Mutations in a nanobody modelled against a Pseudomonas DUF6916 protein

The target is a DUF6916 domain-containing protein from Pseudomonas, and the sequence used may be a single domain of it. The site is a patch of β-strands and adjoining loops, with hydrophobic side chains lying among polar and charged ones.

Target sequence: MSREDIHTVPSQAELERADPQGFVLQVAPGQGIRVTLAGVYPEVAMNERYECYSFVLSLPEGVALPSQVYRLFGPEQQAWLLLLTPVMPGADGRPLLEAVIHREKAAQQ

Starting nanobody (VHH) sequence: QVQLQESGGGLVQAGGSLRLSCAASGSISSNGQRTWYRQAPGKQREWVATMVPEEFTVYASSVEGRFTLSRDNAKNTVYLQMNSLKPEDTAVYYCNLGVNGRQYWGQGTQVTVSS

The predicted pose of the binder on its target:
């Protein structure tokens, strides 16, 4: 599998500003589901040149998805390829998928 | 510069139909992501449907099977066909265009469904 372009992952700031209701997850060719950004969490990066964070997507009730790479669409026509892994369901019982992002800080600074 | 114009709202009896239009003008790609939201008085804005160009369309469960998005690329217009309307569908409907890392909003069109 070819290395992903660093521009294909969302930045932490991008996720924190986003409309959490505006995300769509592709689950099969030609098929998507609406997902909700349930949280964005800072994590400890390997060094000062990197940032590390995780985020969690809440899935519709009764939807179970395996750990794999998915295409995620953001509210501003963003498209990302991300490894999403099931974690413990939320307090409301909805299934959750988590991404952990380790990335070199972008030149936006 | 992008401008969105919604139209097609109005008053309709329960069980009836309306077709909303969202025309985009200005310097834009016709293939931007189109989303409809609605907002009833005193309530938070609710997502209704999203068309991801050349991929798929996704609907809120409350409208799935009753509402259909379609697109006319020649007119740079997206339509929301609303069938089997219920009083709960009463709201101002807003069109949103997501393209090139930006979102654009129309002014909204009122839909009122009487019982």
């Amino acid at each position: 599998m070819s290395r992903e372009d660093i521009h294909t992952v969302p930045s932490q700031a991008e996720l924190e500003r986003a409309d959490p209701q505006g995300f769509v997850l592709q689950v099969a060719p030609g098929q998507g589901i609406r997902v909700t950004l349930a949280g964005v969490y800072p994590e400890v990066a390997m060094n000062e040149r990197y940032e590390c964070y995780s985020f969690v997507l809440s899935l519709p009730e009764g939807v179970a998805l395996p750990s794999q790479v998915y295409r995620l669409f953001g509210p501003e026509q963003q498209a990302w390829l991300l490894l999403l892994t099931p974690v413990m369901p939320g307090a409301d019982g909805r299934p959750l998928l988590e991404a952990v992002i380790h990335r070199e800080k972008a030149a936006q600074q | 510069q992008v401008q969105l114009q919604e139209s097609g709202g109005g008053l309709v009896q329960a069980g009836g139909s309306l077709r909303l239009s969202c025309a985009a003008s200005g310097s834009i790609s016709s293939n931007g992501q189109r989303t409809w939201y609605r907002q009833a008085p005193g309530k938070q804005r609710e997502w209704v449907a999203t068309m991801v160009p050349e991929e798929f369309t996704v609907y809120a469960s409350s409208v799935e099977g009753r509402f259909t998005l379609s697109r006319d690329n020649a007119k740079n217009t997206v339509y929301l066909q609303m069938n089997s309307l219920k009083p709960e569908d009463t709201a101002v409907y807003y069109c949103n265009l997501g393209v090139n890392g930006r979102q654009y909003w129309g002014q909204g069109t009122q839909v009122t469904v009487s019982s």

Residues are numbered sequentially along each chain, without an antibody numbering scheme. All structures are computed, and each change in binding reflects how a prediction model rates the interface, not a measurement.

In the starting design, the nanobody's CDR2 lies against the target's strands around Val24, Arg71 and Phe73, while CDR1 and CDR3 meet the target segment from Gly74 to Gln77. From the framework, Trp47 rests on target Arg34, Tyr37 hydrogen-bonds to target Asp19, and Thr50, at the start of CDR2, touches target Val24. Each mutant is built on the running best, initially this design, and compared with it. Mutated residues always belong to the nanobody.

The first mutant is Glu55→Asp. In CDR2, Glu55 forms a salt bridge with target Arg71 and lies against target Phe73. Predicted binding is reduced, and the model cannot place the mutant reliably. Aspartate keeps the charge but is one methylene shorter, so the salt bridge may depend on glutamate's reach.

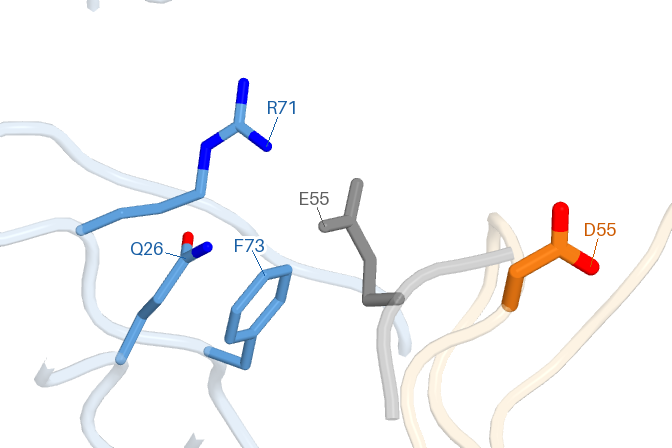
Glu55→Asp near target Gln26, Arg71 and Phe73, with the old side chain in gray, the new one in orange and target residues in blue. Here and below, any dashes link polar atoms that lie close in one sampled model; the text goes by what most predictions agree on, which may be fewer bonds.

In Val58→Asn + Asn96→Lys, the CDR2 valine sits against target Gly32 and Ile33, while the CDR3 asparagine makes no consistent target contact. The pair is predicted to be strongly deleterious, and no dependable binding mode emerges. A polar amide probably suits this strand surface less well than valine does, though the added lysine could also be responsible.

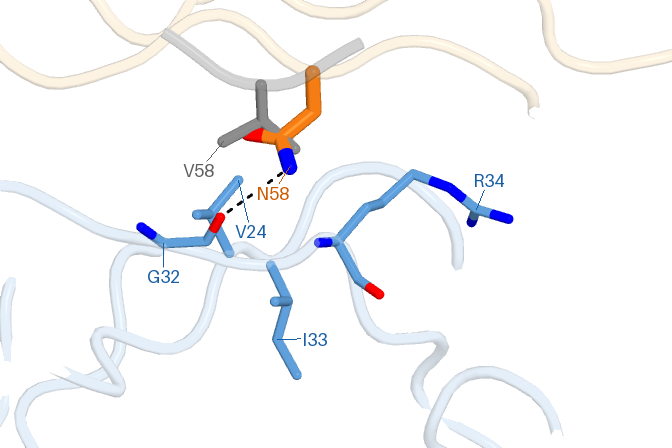
Val58→Asn beside target Val24, Gly32, Ile33 and Arg34.

Asn100→Gly + Gly101→Ser alters neighbouring CDR3 residues. Asn100 grazes target Glu76 and Gln77, and Gly101 makes a backbone-to-backbone hydrogen bond with Glu76. Predicted binding is greatly reduced, and the arrangement of the complex becomes uncertain. Glycine permits backbone angles that other residues disfavor, so shifting it by one position may reshape the loop that presents this bond.

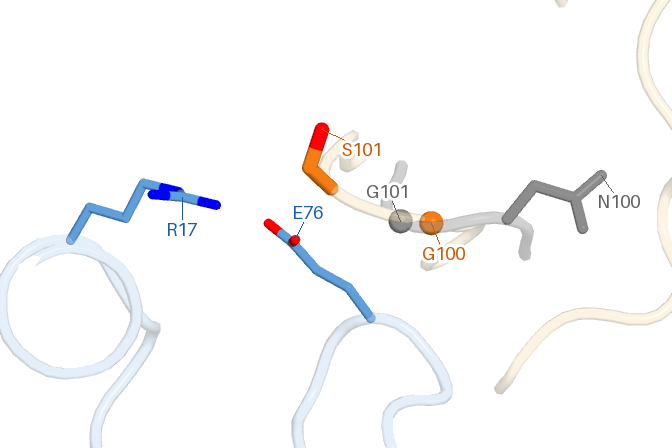
Asn100→Gly + Gly101→Ser with target Arg17 and Glu76.

Asn31→Phe + Val52→Leu replaces a CDR1 residue that has a backbone hydrogen bond to target Gln77 and a CDR2 residue that rests on target Phe73. The combination is predicted to be highly deleterious, with no convincing placement on the target. Leucine might crowd Phe73, or the new aromatic ring might disturb CDR1; the two effects cannot be separated.

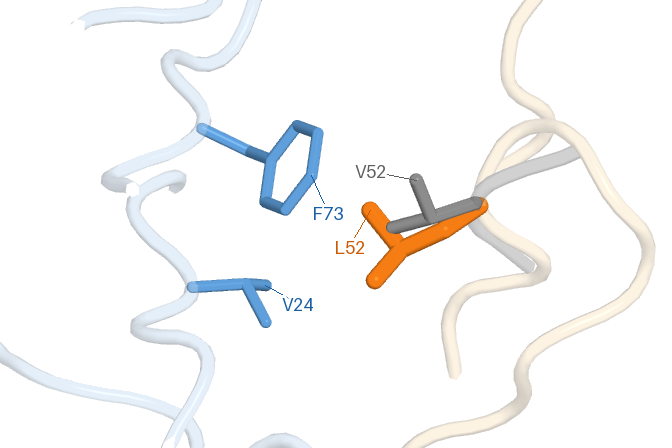
Val52→Leu, superimposed on the earlier design's pose, with target Val24 and Phe73.

The next mutant is Phe56→Ser + Val99→Asn. The Phe56 ring of CDR2 spans target Val24, Gln26, Gly30, Gln31, Gly32 and Phe73, whereas Val99 in CDR3 only brushes target Glu76 and Gln77. Predicted binding is sharply reduced, and the model settles on no clear pose. Serine cannot cover the surface that the ring does, which is a plausible cause, although the Val99 mutation may contribute.

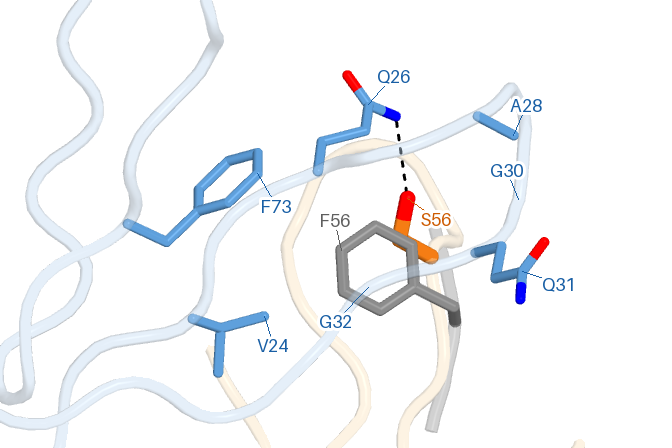
Phe56→Ser among target Val24, Gln26, Ala28, Gly30, Gln31, Gly32 and Phe73.

Gln103→Arg changes a CDR3 residue that leans on target Pro75. Predicted binding is essentially unchanged. The arginine forms a salt bridge with target Asp19 and lies against Glu76, a reasonable match for these acidic loops. However, nanobody Asn31 loses its hydrogen bond to target Gln77, and nanobody Thr50 its contact with target Val24. The gains and losses may cancel, and the mutation is not kept.

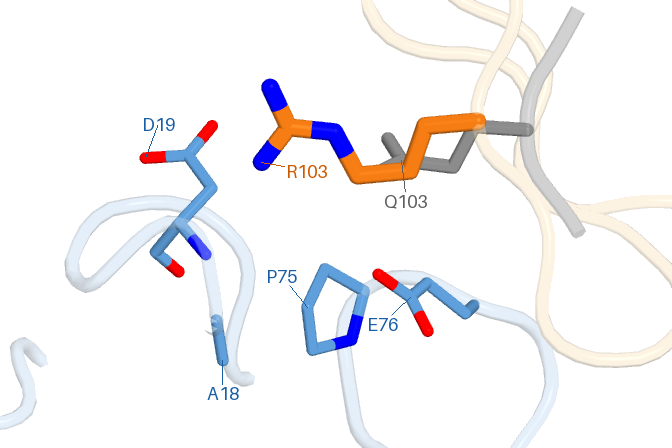
Gln103→Arg with target Ala18, Asp19, Pro75 and Glu76.

In Gly32→Met + Val52→Ser, the nanobody's CDR1 glycine is only just in contact with target Gln77, and the valine is the one resting on target Phe73. A large reduction in binding is predicted, and the new contacts cannot be assigned with confidence. Serine would take nonpolar surface away from Phe73. Together with the leucine mutant, this hints that valine's size and character matter, but neither mutation was made alone.

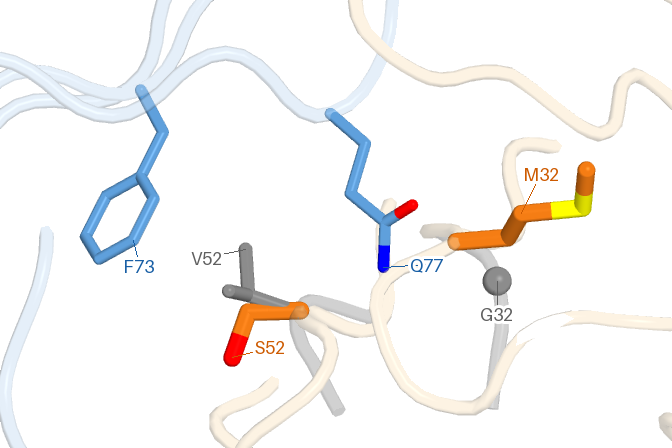
Gly32→Met + Val52→Ser, overlaid on the earlier design's pose, with target Phe73 and Gln77.

Gly98→Val + Gly101→Leu adds side chains at two CDR3 positions. Gly98 skims target Pro75, Glu76 and Gln77, and Gly101 provides the backbone bond to Glu76. The mutant is predicted to be strongly deleterious and has no well-defined position on the target. Either branched side chain could keep CDR3 from approaching the target loop closely.

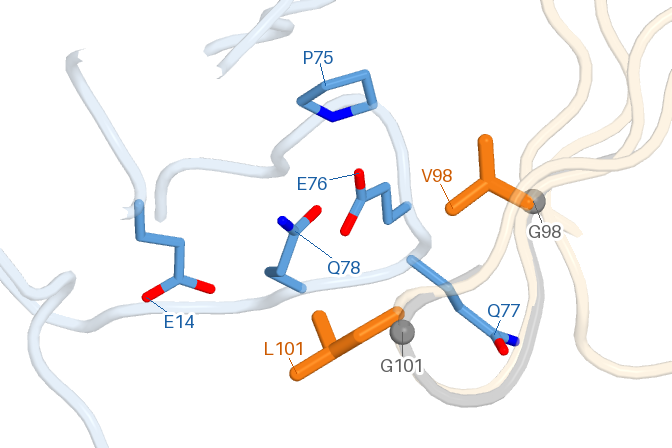
Gly98→Val + Gly101→Leu, placed on the earlier design's pose, with target Glu14, Pro75, Glu76, Gln77 and Gln78.

Gly98→Leu changes only the glycine that skims target Pro75 through Gln77. Predicted binding is much reduced, without a trustworthy pose. A mutation at position 98 is therefore enough to upset the modelled complex, perhaps because space is tight or because the loop needs glycine's backbone freedom.

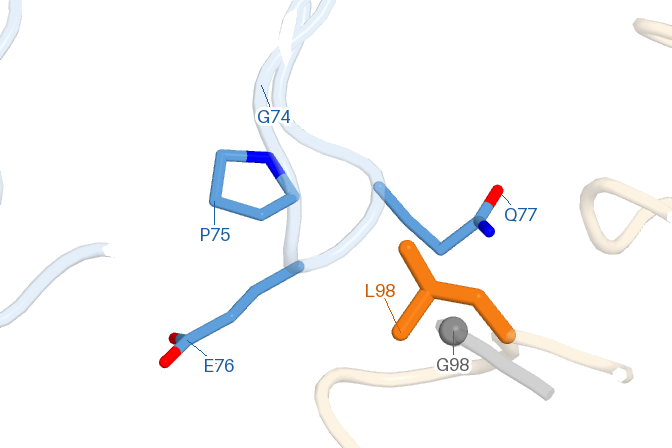
Gly98→Leu next to target Gly74, Pro75, Glu76 and Gln77.

Phe56→Arg + Gly101→Leu replaces both the ring lying across the target's Val24 and Phe73 and the glycine bonded to its Glu76. This pair is predicted to be severely deleterious, and its docking is unresolved. Arginine would put a positive charge on a partly hydrophobic patch near target Arg71, while leucine could distort CDR3. Either might be sufficient.

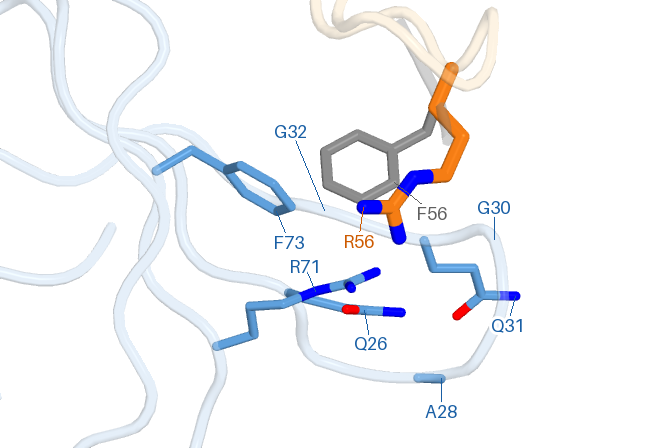
Phe56→Arg, superimposed on the earlier design's pose, with target Gln26, Ala28, Gly30, Gln31, Gly32, Arg71 and Phe73.

Gly98→Ala adds a single methyl group to the residue alongside target Pro75, Glu76 and Gln77. Predicted binding is greatly reduced, and the model finds no reliable fit. That alanine, leucine and the valine-containing pair all fare poorly suggests a need for glycine itself. A light contact evidently does not mean that a position is free to vary.

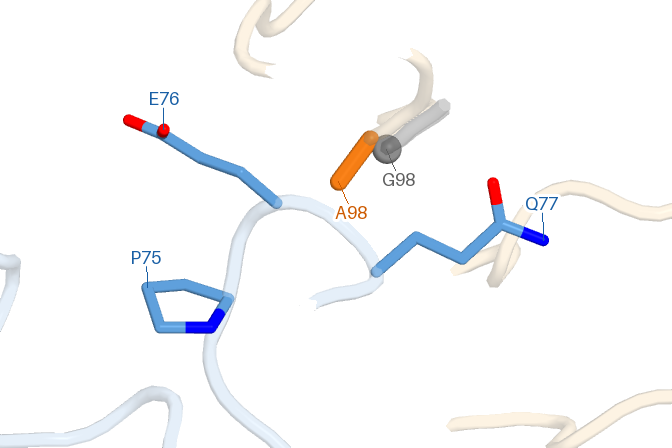
Gly98→Ala, overlaid on the earlier design's pose, with target Pro75, Glu76 and Gln77.

In Phe56→Trp + Asn100→Gln, the phenylalanine covers the strand patch around target Val24 and Phe73, and the asparagine lightly touches target Glu76 and Gln77. The predicted effect is strongly deleterious, leaving the binding mode uncertain. Tryptophan preserves aromatic character, but its larger ring system may not fit the same space. An effect of the glutamine is not excluded.

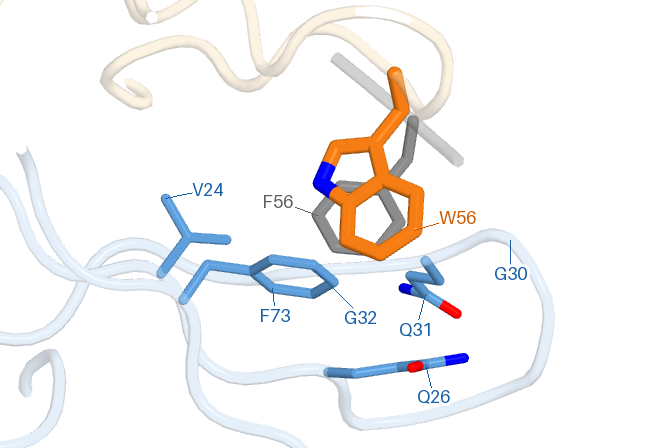
Phe56→Trp among target Val24, Gln26, Gly30, Gln31, Gly32 and Phe73.

Glu55→Gln + Phe56→Trp alters the salt-bridge partner of target Arg71 along with the neighbouring ring, both of which touch target Phe73. Predicted binding is markedly reduced, and no credible pose results. Glutamine has glutamate's length without its charge, so it cannot form the salt bridge. Tryptophan is also common to this mutant and the previous one, and may account for the loss in both.

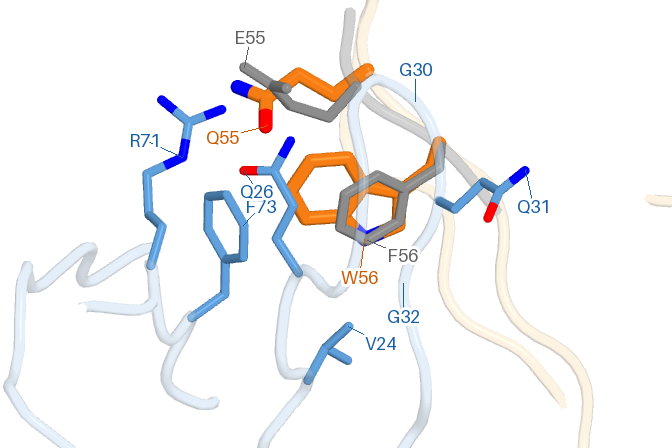
Glu55→Gln + Phe56→Trp, placed on the earlier design's pose, with target Val24, Gln26, Gly30, Gln31, Gly32, Arg71 and Phe73.

Gln33→Met + Glu54→Gly changes a CDR1 residue that hydrogen-bonds to the backbone of target Gly74 and a CDR2 residue with no persistent target contact. Predicted binding is improved, and this mutant becomes the running best. Met33 gives up the hydrogen bond and lies against target Gln77, while Gly54 also makes no steady contact. The flexible, nonpolar methionine may fit this edge of the site better, or glycine may ease the CDR2 turn and remove a charge from an acidic target's vicinity. Neither mutation can be credited alone.

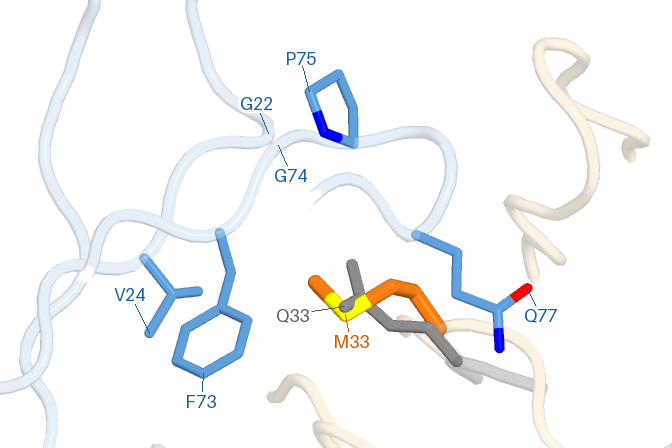
Gln33→Met with target Gly22, Val24, Phe73, Gly74, Pro75 and Gln77.

On this background, Gly32→Tyr replaces the CDR1 glycine that grazes target Gln77. The mutation is predicted to be beneficial and is carried into the running best. Tyr32 now rests against Gln77. Nanobody Met33 exchanges its packing on Gln77 for a backbone hydrogen bond, Gly98 gains a backbone bond to the same residue, and Gly101 has one to target Glu76 in altered form. Meanwhile, the bond from nanobody Asn31 to Gln77 is lost, as is a contact between nanobody Val52 and target Val24. The ring probably helps hold Gln77 where backbone groups from both CDR1 and CDR3 can reach it.

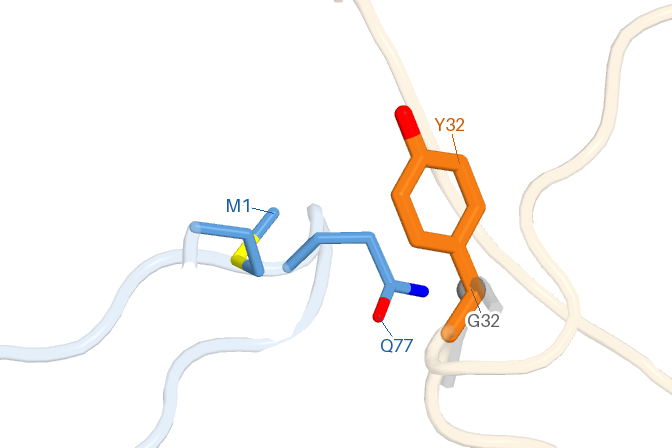
Gly32→Tyr with target Met1 and Gln77.

Val99→Tyr changes a CDR3 residue that, in the running best, makes only glancing contact with target Glu76. Predicted binding is greatly reduced. The tyrosine touches Glu76 just as lightly, while nanobody Met33 gains contact with target Pro75 and nanobody Glu55 with target Phe73. These contacts do not explain the loss.

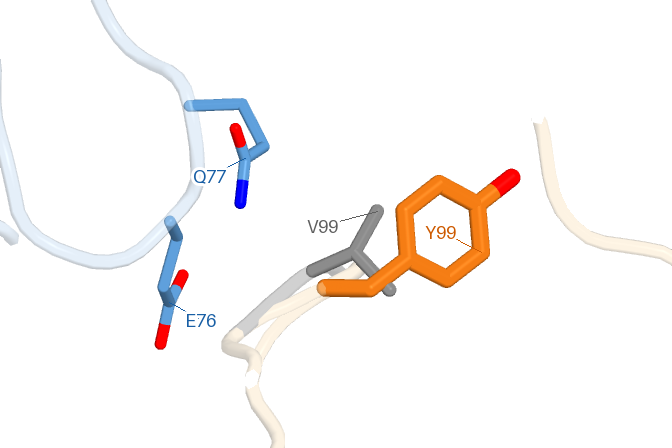
Val99→Tyr near target Glu76 and Gln77.

Glu55→Thr + Gly101→Ile replaces the residue salt-bridged to target Arg71 and the one whose backbone bonds to target Glu76. The pair is predicted to be highly deleterious, and the model loses any clear placement of the nanobody. Threonine is short and uncharged, and β-branched isoleucine restricts the backbone, so the CDR2 and CDR3 attachments may both suffer.

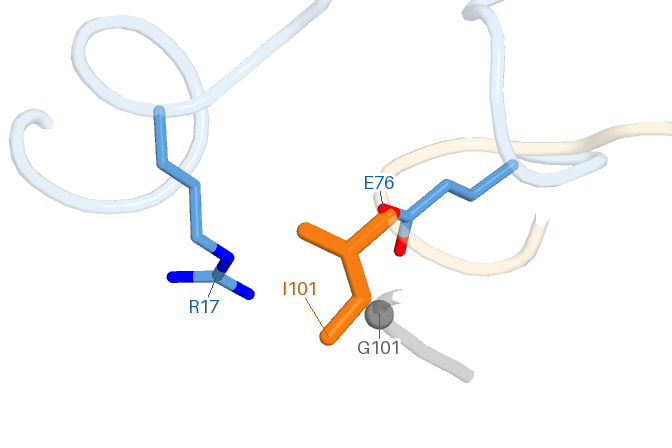
Gly101→Ile, superimposed on the earlier design's pose, with target Arg17 and Glu76.

Asn100→Gly removes a CDR3 side chain at the fringe of target Glu76. The mutation is predicted to be about neutral and is not retained. The glycine keeps a similarly faint contact, so the asparagine side chain appears to contribute little. This points to Gly101→Ser as the likelier cause of the loss in the earlier pair, although that mutant had a different background.

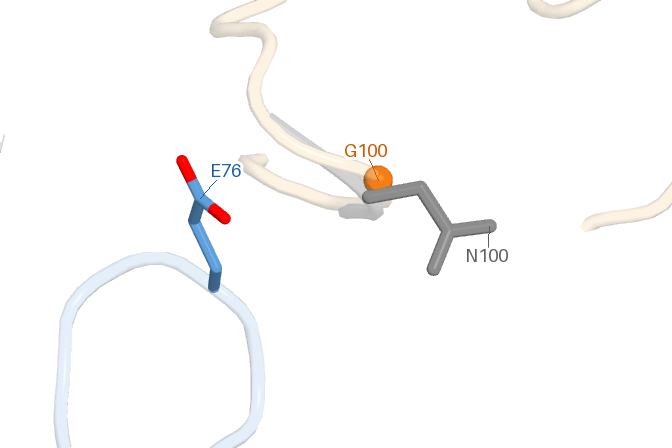
Asn100→Gly beside target Glu76.

The best design overall is the starting nanobody with Gly32→Tyr + Gln33→Met + Glu54→Gly. Its predicted binding is greatly improved over the start, though confidence in the modelled interface is only moderate.

Final nanobody sequence: QVQLQESGGGLVQAGGSLRLSCAASGSISSNYMRTWYRQAPGKQREWVATMVPGEFTVYASSVEGRFTLSRDNAKNTVYLQMNSLKPEDTAVYYCNLGVNGRQYWGQGTQVTVSS

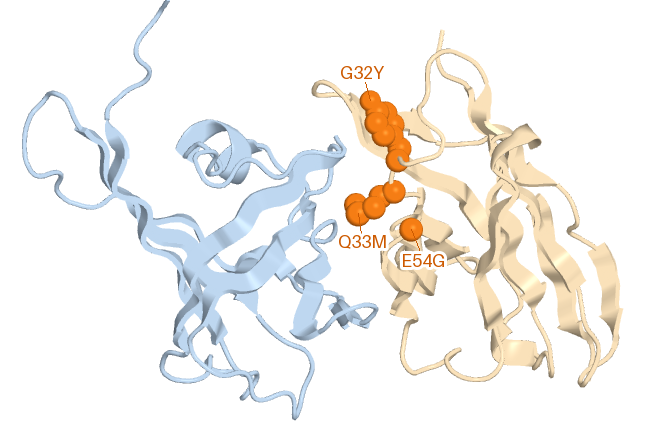
The final complex, with the target in pale blue, the nanobody in pale orange and the side chains that differ from the start as orange spheres.

On the target's strands, the predictions favor a closely fitted, largely nonpolar binder surface. Phe56 lies across the patch around target Val24 and Phe73, Val52 meets target Phe73, and Val58 meets target Gly32 and Ile33. Thr50 and Trp47 support these at target Val24 and Arg34, respectively. Position 55 appears to need both the charge and the length of glutamate to pair with target Arg71. At the target's Glu76 and Gln77, the predictions favor an aromatic side chain at binder position 32 and backbone hydrogen bonds from Met33, Gly98 and Gly101. Met33 and Gly54 are supported only as a pair.

The clearest things to avoid are any side chain at binder position 98, a shorter acid at 55 and tyrosine at 99. Replacing Val52, Phe56, Val58 or Gly101 is also disfavored, though that evidence comes entirely from double mutants. Binder positions 100 and 103 tolerate the single mutations tried, but neither a smaller residue at 100 nor an added salt bridge from 103 improves predicted binding.